# Fitting a nanobody to a DUF433 domain-containing protein

This site on a DUF433 domain-containing protein mixes aromatic and aliphatic side chains with charged ones, across helices and loops. A binder has to cover the greasy patches without stranding the charges beside them. Every structure and binding outcome here is computed, and none comes from an experiment.

Target sequence: MKIQVKHPYITVKQGICGGRPVVKGTRIPVWAIIGYYKKLNYPIEEILKQLPELSPAQIYDAFSFYYDHQKEIEEEIELNSDEGHWKKQPLRDEN

Starting nanobody: QVQLQESGGGLVQAGGSLRLSCAASAAPISTLSMGWYRQAPGKERAAAAAASSPGGTYAADSVKGRFTISRDNAKNTVYLQMNSLKPEDTAVYYCAALDRRGLFKLYWGQGTQVTVSS

Numbering is sequential along each chain, not by an antibody scheme. Mutations are always in the binder, and target residues are marked as such. Each round is compared with the reference, the best design so far, which carries forward unless replaced.

## Round 1: G35L and S52G

Is binding lower or higher after G35L and S52G?

Prediction: Much lower. In the reference, binder G35 in CDR1 grazes target L40, and the backbone of S52 in CDR2 hydrogen-bonds to target Y42. The variant has no reliable pose. Leucine may crowd the interface, or glycine may loosen CDR2.

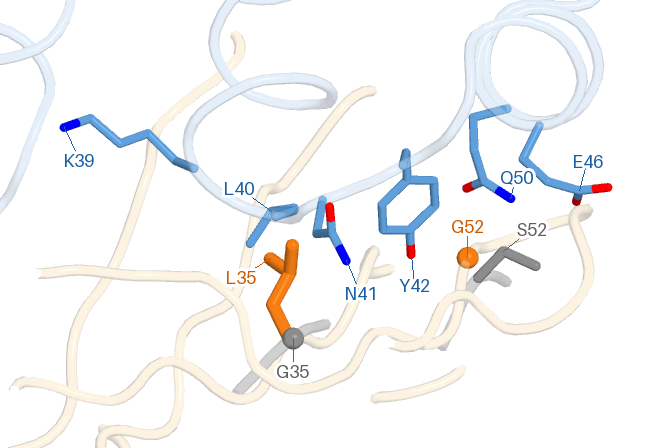
G35L and S52G overlaid on the reference pose, with old side chains gray, new ones orange, and target residues, including L40 and Y42, blue. Each close-up shows one of several predicted models, with close polar atoms joined by dashes; the text goes by what most predictions agree on, which may be fewer bonds.

## Round 2: G35R and Y107S

Claim: the G35R, Y107S variant and the reference bind about equally. True or false?

Prediction: False; the variant binds far worse. Arginine brings bulk and charge beside target L40, while serine removes the CDR3 ring that rests on target D82. Either could explain why no dependable complex emerges.

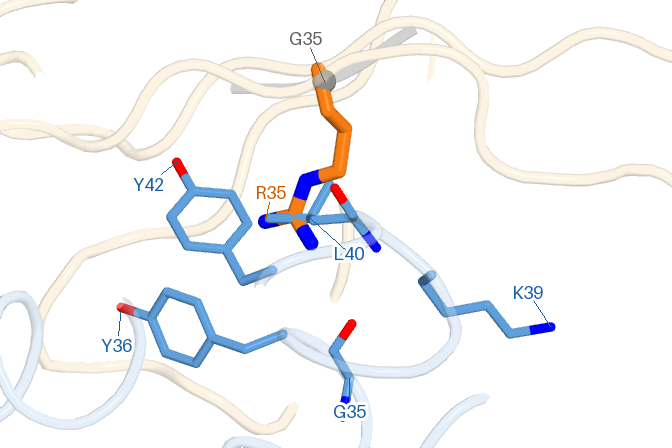
G35R overlaid on the reference pose, near target K39 and L40.

## Round 3: Y58T and L106S

Do Y58T and L106S enhance binding?

Prediction: No, they reduce it sharply. Binder Y58 in CDR2 lies against target P43 and E46. L106 in CDR3 leans on target K39 and makes backbone hydrogen bonds with target N80 and D82. Both replacements are smaller, probably sacrificing packing, and the pose becomes uncertain.

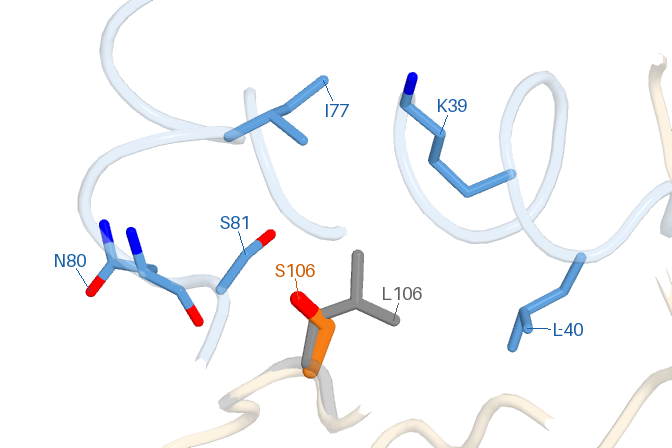
L106S overlaid on the reference pose, near target K39, L40 and N80.

## Round 4: A50W and L106F

Do A50W and L106F make the binder stickier?

Prediction: No, far less sticky. Binder A50 in CDR2 has no steady target partner, while L106 already sits against target K39. The variant finds no convincing placement, perhaps because one or both rings need more room than is available.

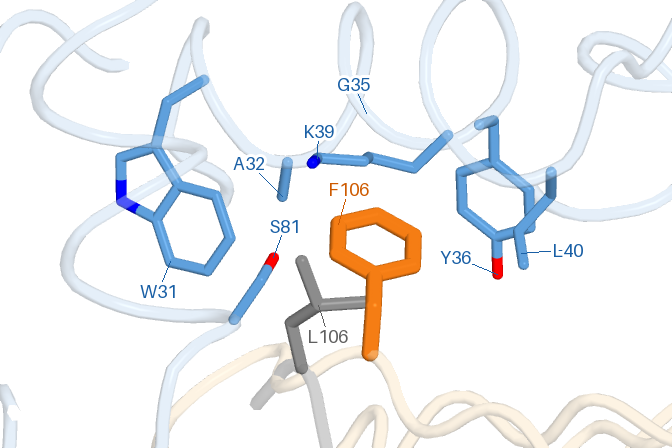
L106F with target W31, G35, K39 and L40.

## Round 5: A50E and A96S

Does binding fall or rise with A50E and A96S?

Prediction: It falls steeply, and no clear pose remains. Binder A50 has no lasting contact and A96 in CDR3 only brushes target L40, so lost contacts explain little. Polar groups may be costly to bury here.

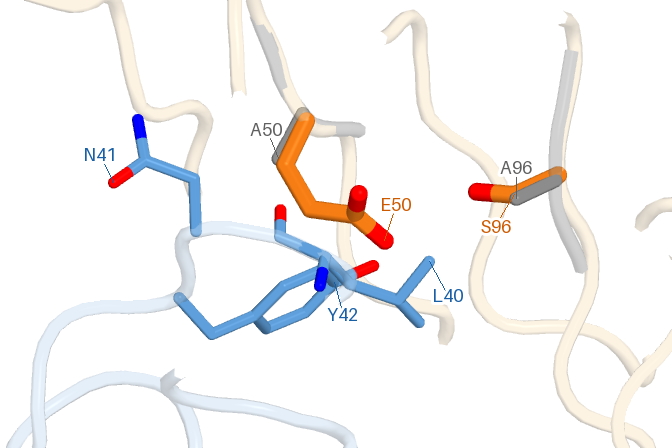
A50E and A96S overlaid on the reference pose, near target L40, N41 and Y42.

## Round 6: L98M and L103F

True or false: L98M with L103F leaves binding about the same.

Prediction: False; the variant binds far better. In CDR3, L98 packs against target Y36 and L40, whereas M98 reaches target W31, A32, G35 and Y36. Flexible methionine seems to follow this helical surface well. Position 103 stays peripheral, trading light contact with target R20 and W31 for R20 and R27, and binder W108 loses its packing on target W86. Methionine is the likelier contributor, though it is not tested alone. Both mutations enter the reference.

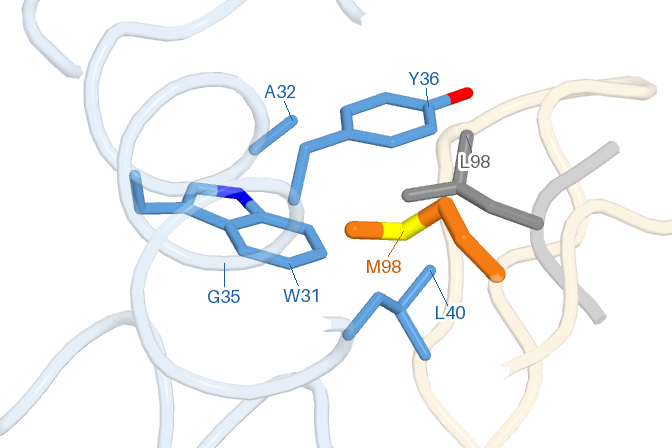
L98M with target W31, A32, G35, Y36 and L40.

## Round 7: A97V and L106Y

Does the A97V, L106Y variant improve binding?

Prediction: No, it weakens binding greatly. Binder A97 skims target L40, and L106 now packs against target K39 and L40. Enlarging both may overfill this region, although without a trustworthy pose no clash can be identified.

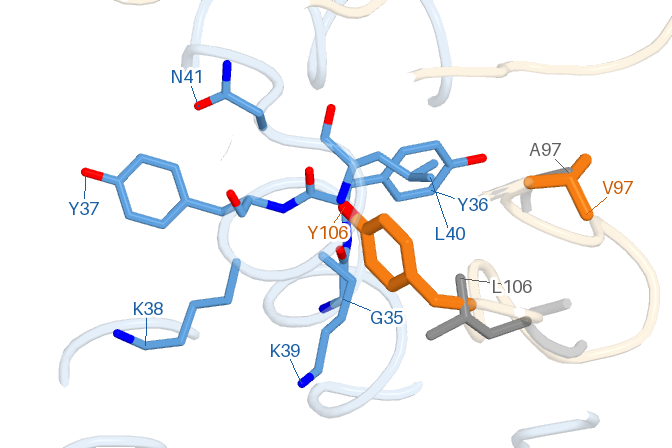
L106Y and A97V overlaid on the reference pose, near target K39 and L40.

## Round 8: A50I and L106I

Is the binder stickier with A50I and L106I?

Prediction: Yes, stickier. I106 keeps leucine's contacts, including the backbone bonds, and adds target W31, G35 and S81, suggesting that its branching fits better. I50 still has no steady partner. Binder Y37 gains packing and a hydrogen bond with target L40, and M98 exchanges target G35 for L40. Binder A48 loses target N41, and S52 its bond to target Y42. The pair shares the credit and joins the reference.

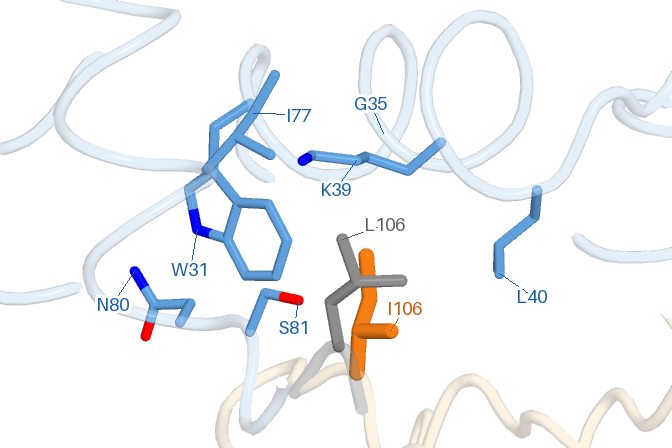
L106I with target W31, G35, K39, L40 and S81.

## Round 9: G55Q and M98G

Is binding lower or higher after G55Q and M98G?

Prediction: Much lower, with no settled pose. Binder G55 in CDR2 merely grazes target K49, but M98 covers target W31, A32, Y36 and L40. Stripping away that side chain probably leaves a hydrophobic gap.

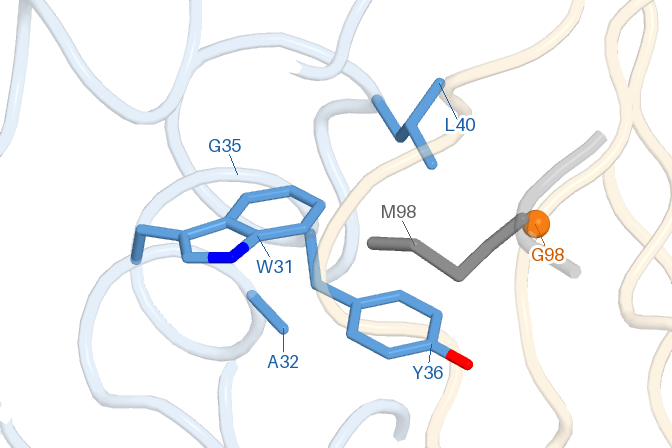
M98G overlaid on the reference pose, near target W31, A32, Y36 and L40.

## Round 10: M34V and A96I

Claim: the M34V, A96I variant matches the reference in binding. True or false?

Prediction: False; it binds far worse. I96 turns a light touch on target L40 into packing on K39 and L40. V34 in CDR1 brushes target L40 as well as Y42, and binder S33, S52 and S53 gain contacts with that tyrosine. However, binder S33 loses its hydrogen bond to target Y36, and binder Y37 loses its hold on target L40. The new contacts may displace more valuable ones.

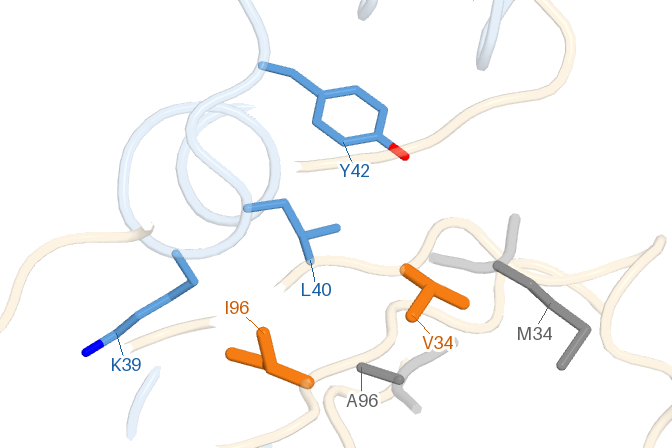
A96I and M34V with target K39, L40 and Y42.

## Round 11: G55E and F103G

Do G55E and F103G strengthen binding?

Prediction: Yes, they strengthen it. The mutated residues' own contacts do not explain why: E55 loses glycine's faint touch on target K49, and G103 only skims target R20, P29 and W31, where F103 has no steady partner. The loops may settle differently, since binder A47 gains a backbone hydrogen bond to target N41, and S52 gains packing on target E46 and a backbone bond to target Q50. Both mutations carry forward.

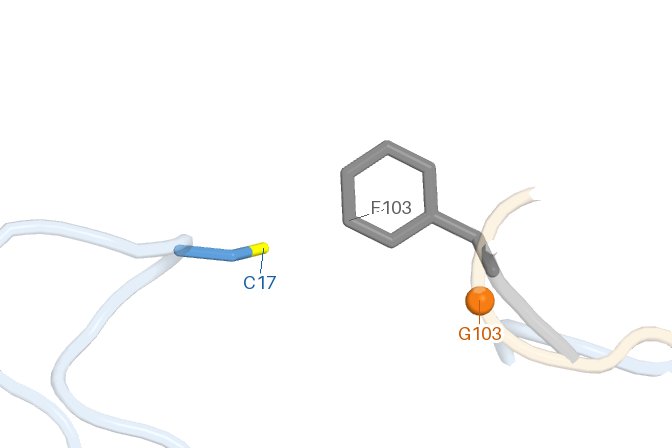
F103G with target C17.

## Round 12: S52I and Y107D

Do S52I and Y107D make the binder stickier?

Prediction: No, much less sticky. Isoleucine lacks the hydroxyl with which binder S52 can hydrogen-bond to target E46. Aspartate replaces the ring against target D82 with a like charge. The modelled placement is unreliable, and either change could be responsible.

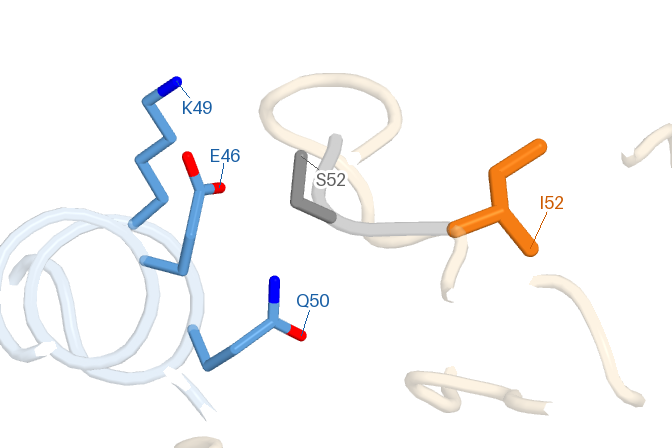
S52I overlaid on the reference pose, near target E46, K49 and Q50.

## Round 13: S52E and F104T

Does binding weaken or strengthen with S52E and F104T?

Prediction: It weakens greatly, leaving no credible pose. Binder F104 in CDR3 nestles among target I28, P29, W31, A32 and L51, a nonpolar patch that threonine is probably too small to cover. E52 may also repel serine's partner, target E46.

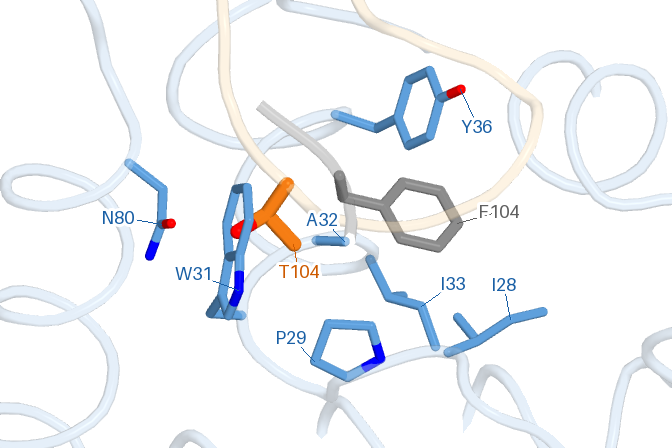
F104T overlaid on the reference pose, near target I28, P29, W31 and A32.

## Round 14: F104K and Y107W

True or false: F104K with Y107W binds about as well as the reference.

Prediction: False; it binds far worse. Lysine would bring a charge into phenylalanine's nonpolar patch, and tryptophan may be too broad for tyrosine's place against target D82. The pose is too uncertain to separate these effects.

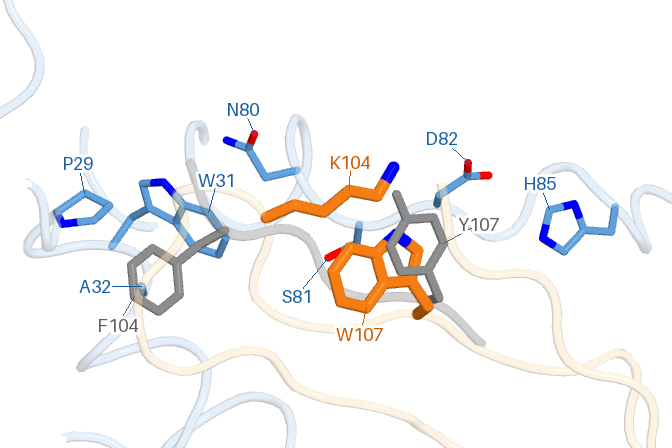
F104K and Y107W overlaid on the reference pose, near target P29, W31 and D82.

## Round 15: M34S and I106F

Does the M34S, I106F variant enhance binding?

Prediction: No, it reduces binding greatly. S34 only brushes target L40 and Y42. F106 keeps the backbone bonds and packing on target K39, L40 and S81, but loses target W31. The pose shifts: binder Y37, Y94 and M98 gain packing, while R45 loses its salt bridge to target E83 and A47 lets go of target N41. The ring may be nudging the binder out of position.

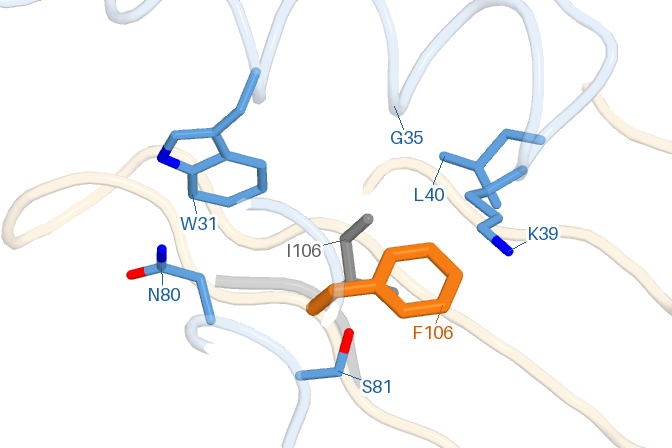
I106F with target W31, K39, L40 and S81.

## Round 16: M34Y and I106N

Is the binder stickier after M34Y and I106N?

Prediction: No, far less sticky, and its placement is unresolved. Asparagine is near isoleucine in size, but its amide is probably a poor partner for target W31 and L40. Tyrosine also adds bulk where binder M34 just reaches target Y42.

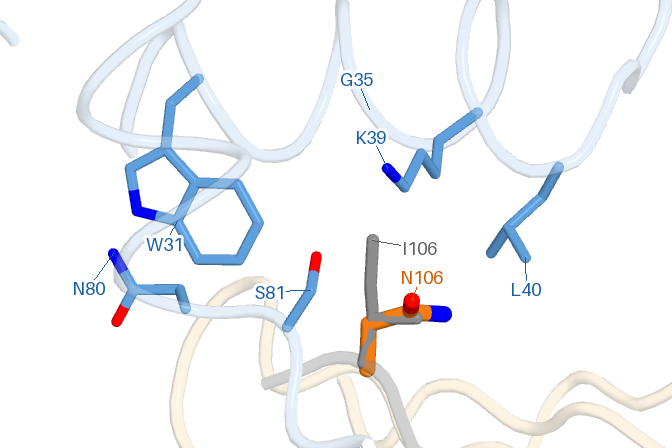
I106N overlaid on the reference pose, near target W31, K39 and L40.

## Round 17: M98Q and R100L

Is binding lower or higher after M98Q and R100L?

Prediction: Much lower. Glutamine makes methionine's hydrophobic contact with target W31, A32, Y36 and L40 polar, and leucine cannot reproduce the salt bridge from binder R100 in CDR3 to target E53. Either may account for the lack of a firm pose.

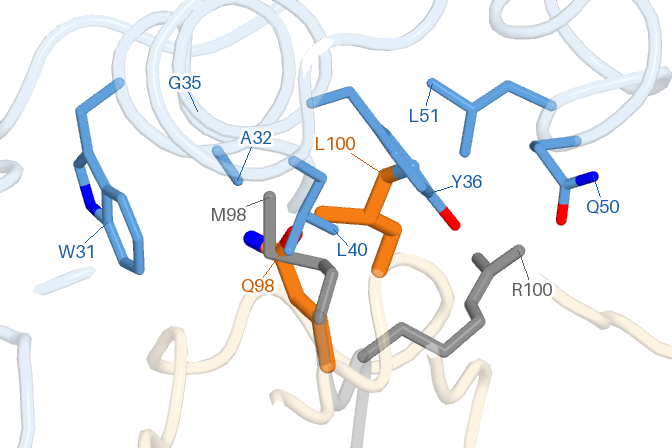
M98Q and R100L with target W31, Y36, Q50 and L51.

## Round 18: G103R and F104L

Claim: the G103R, F104L variant and the reference bind about equally. True or false?

Prediction: False; the variant binds far worse, with no reliable pose. Leucine is hydrophobic but may fill the patch around target W31 less fully than phenylalanine. R103 could also repel target R20, which G103 grazes.

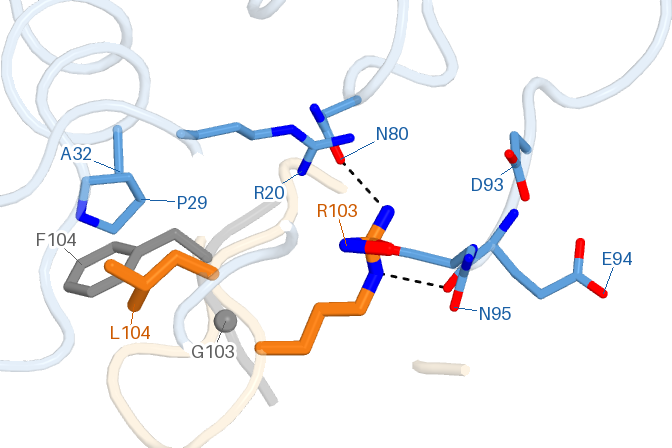
F104L and G103R with target R20, P29 and A32.

## What this target wants

The best design comes from round 11 and carries A50I, G55E, M98 in place of leucine, G103 in place of leucine, and L106I. It is predicted to bind far better than the start, with a confidently modelled interface.

Final sequence: QVQLQESGGGLVQAGGSLRLSCAASAAPISTLSMGWYRQAPGKERAAAAIASSPEGTYAADSVKGRFTISRDNAKNTVYLQMNSLKPEDTAVYYCAAMDRRGGFKIYWGQGTQVTVSS

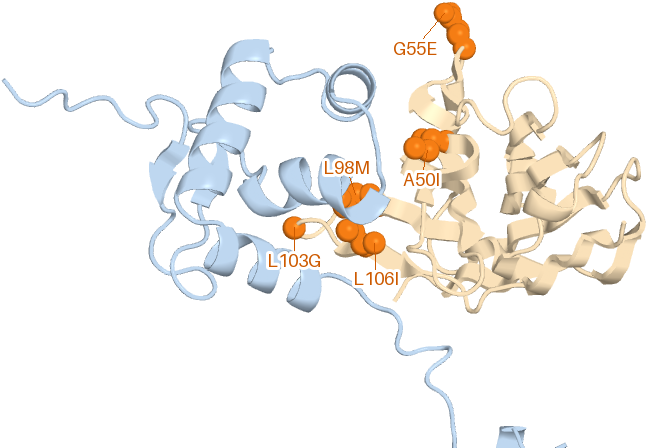
The final complex, with the target pale blue, the binder pale orange, and side chains that differ from the start as orange spheres.

The predictions favor three hydrophobic CDR3 residues around target W31: flexible M98, aromatic F104 and branched I106, whose backbone also pairs with target N80 and D82. Binder Y58, Y107 and W108 add packing on target P43, D82 and L40, respectively, and I50 meets target Y42 in the final model.

Around this core, they favor keeping the polar partnerships: binder S33 with target Y36 and Q50, Y37 with the backbone of target L40, and S52 with target E46, plus salt bridges from R45 to target E83 and R100 to target E53.

They disfavor rings or polar side chains at binder position 106, glycine or glutamine at 98, the tested replacements at 34, 52, 104 and 107, and added bulk at 35, 96 and 97. Because every mutation comes paired with another, these single-position preferences remain inferences.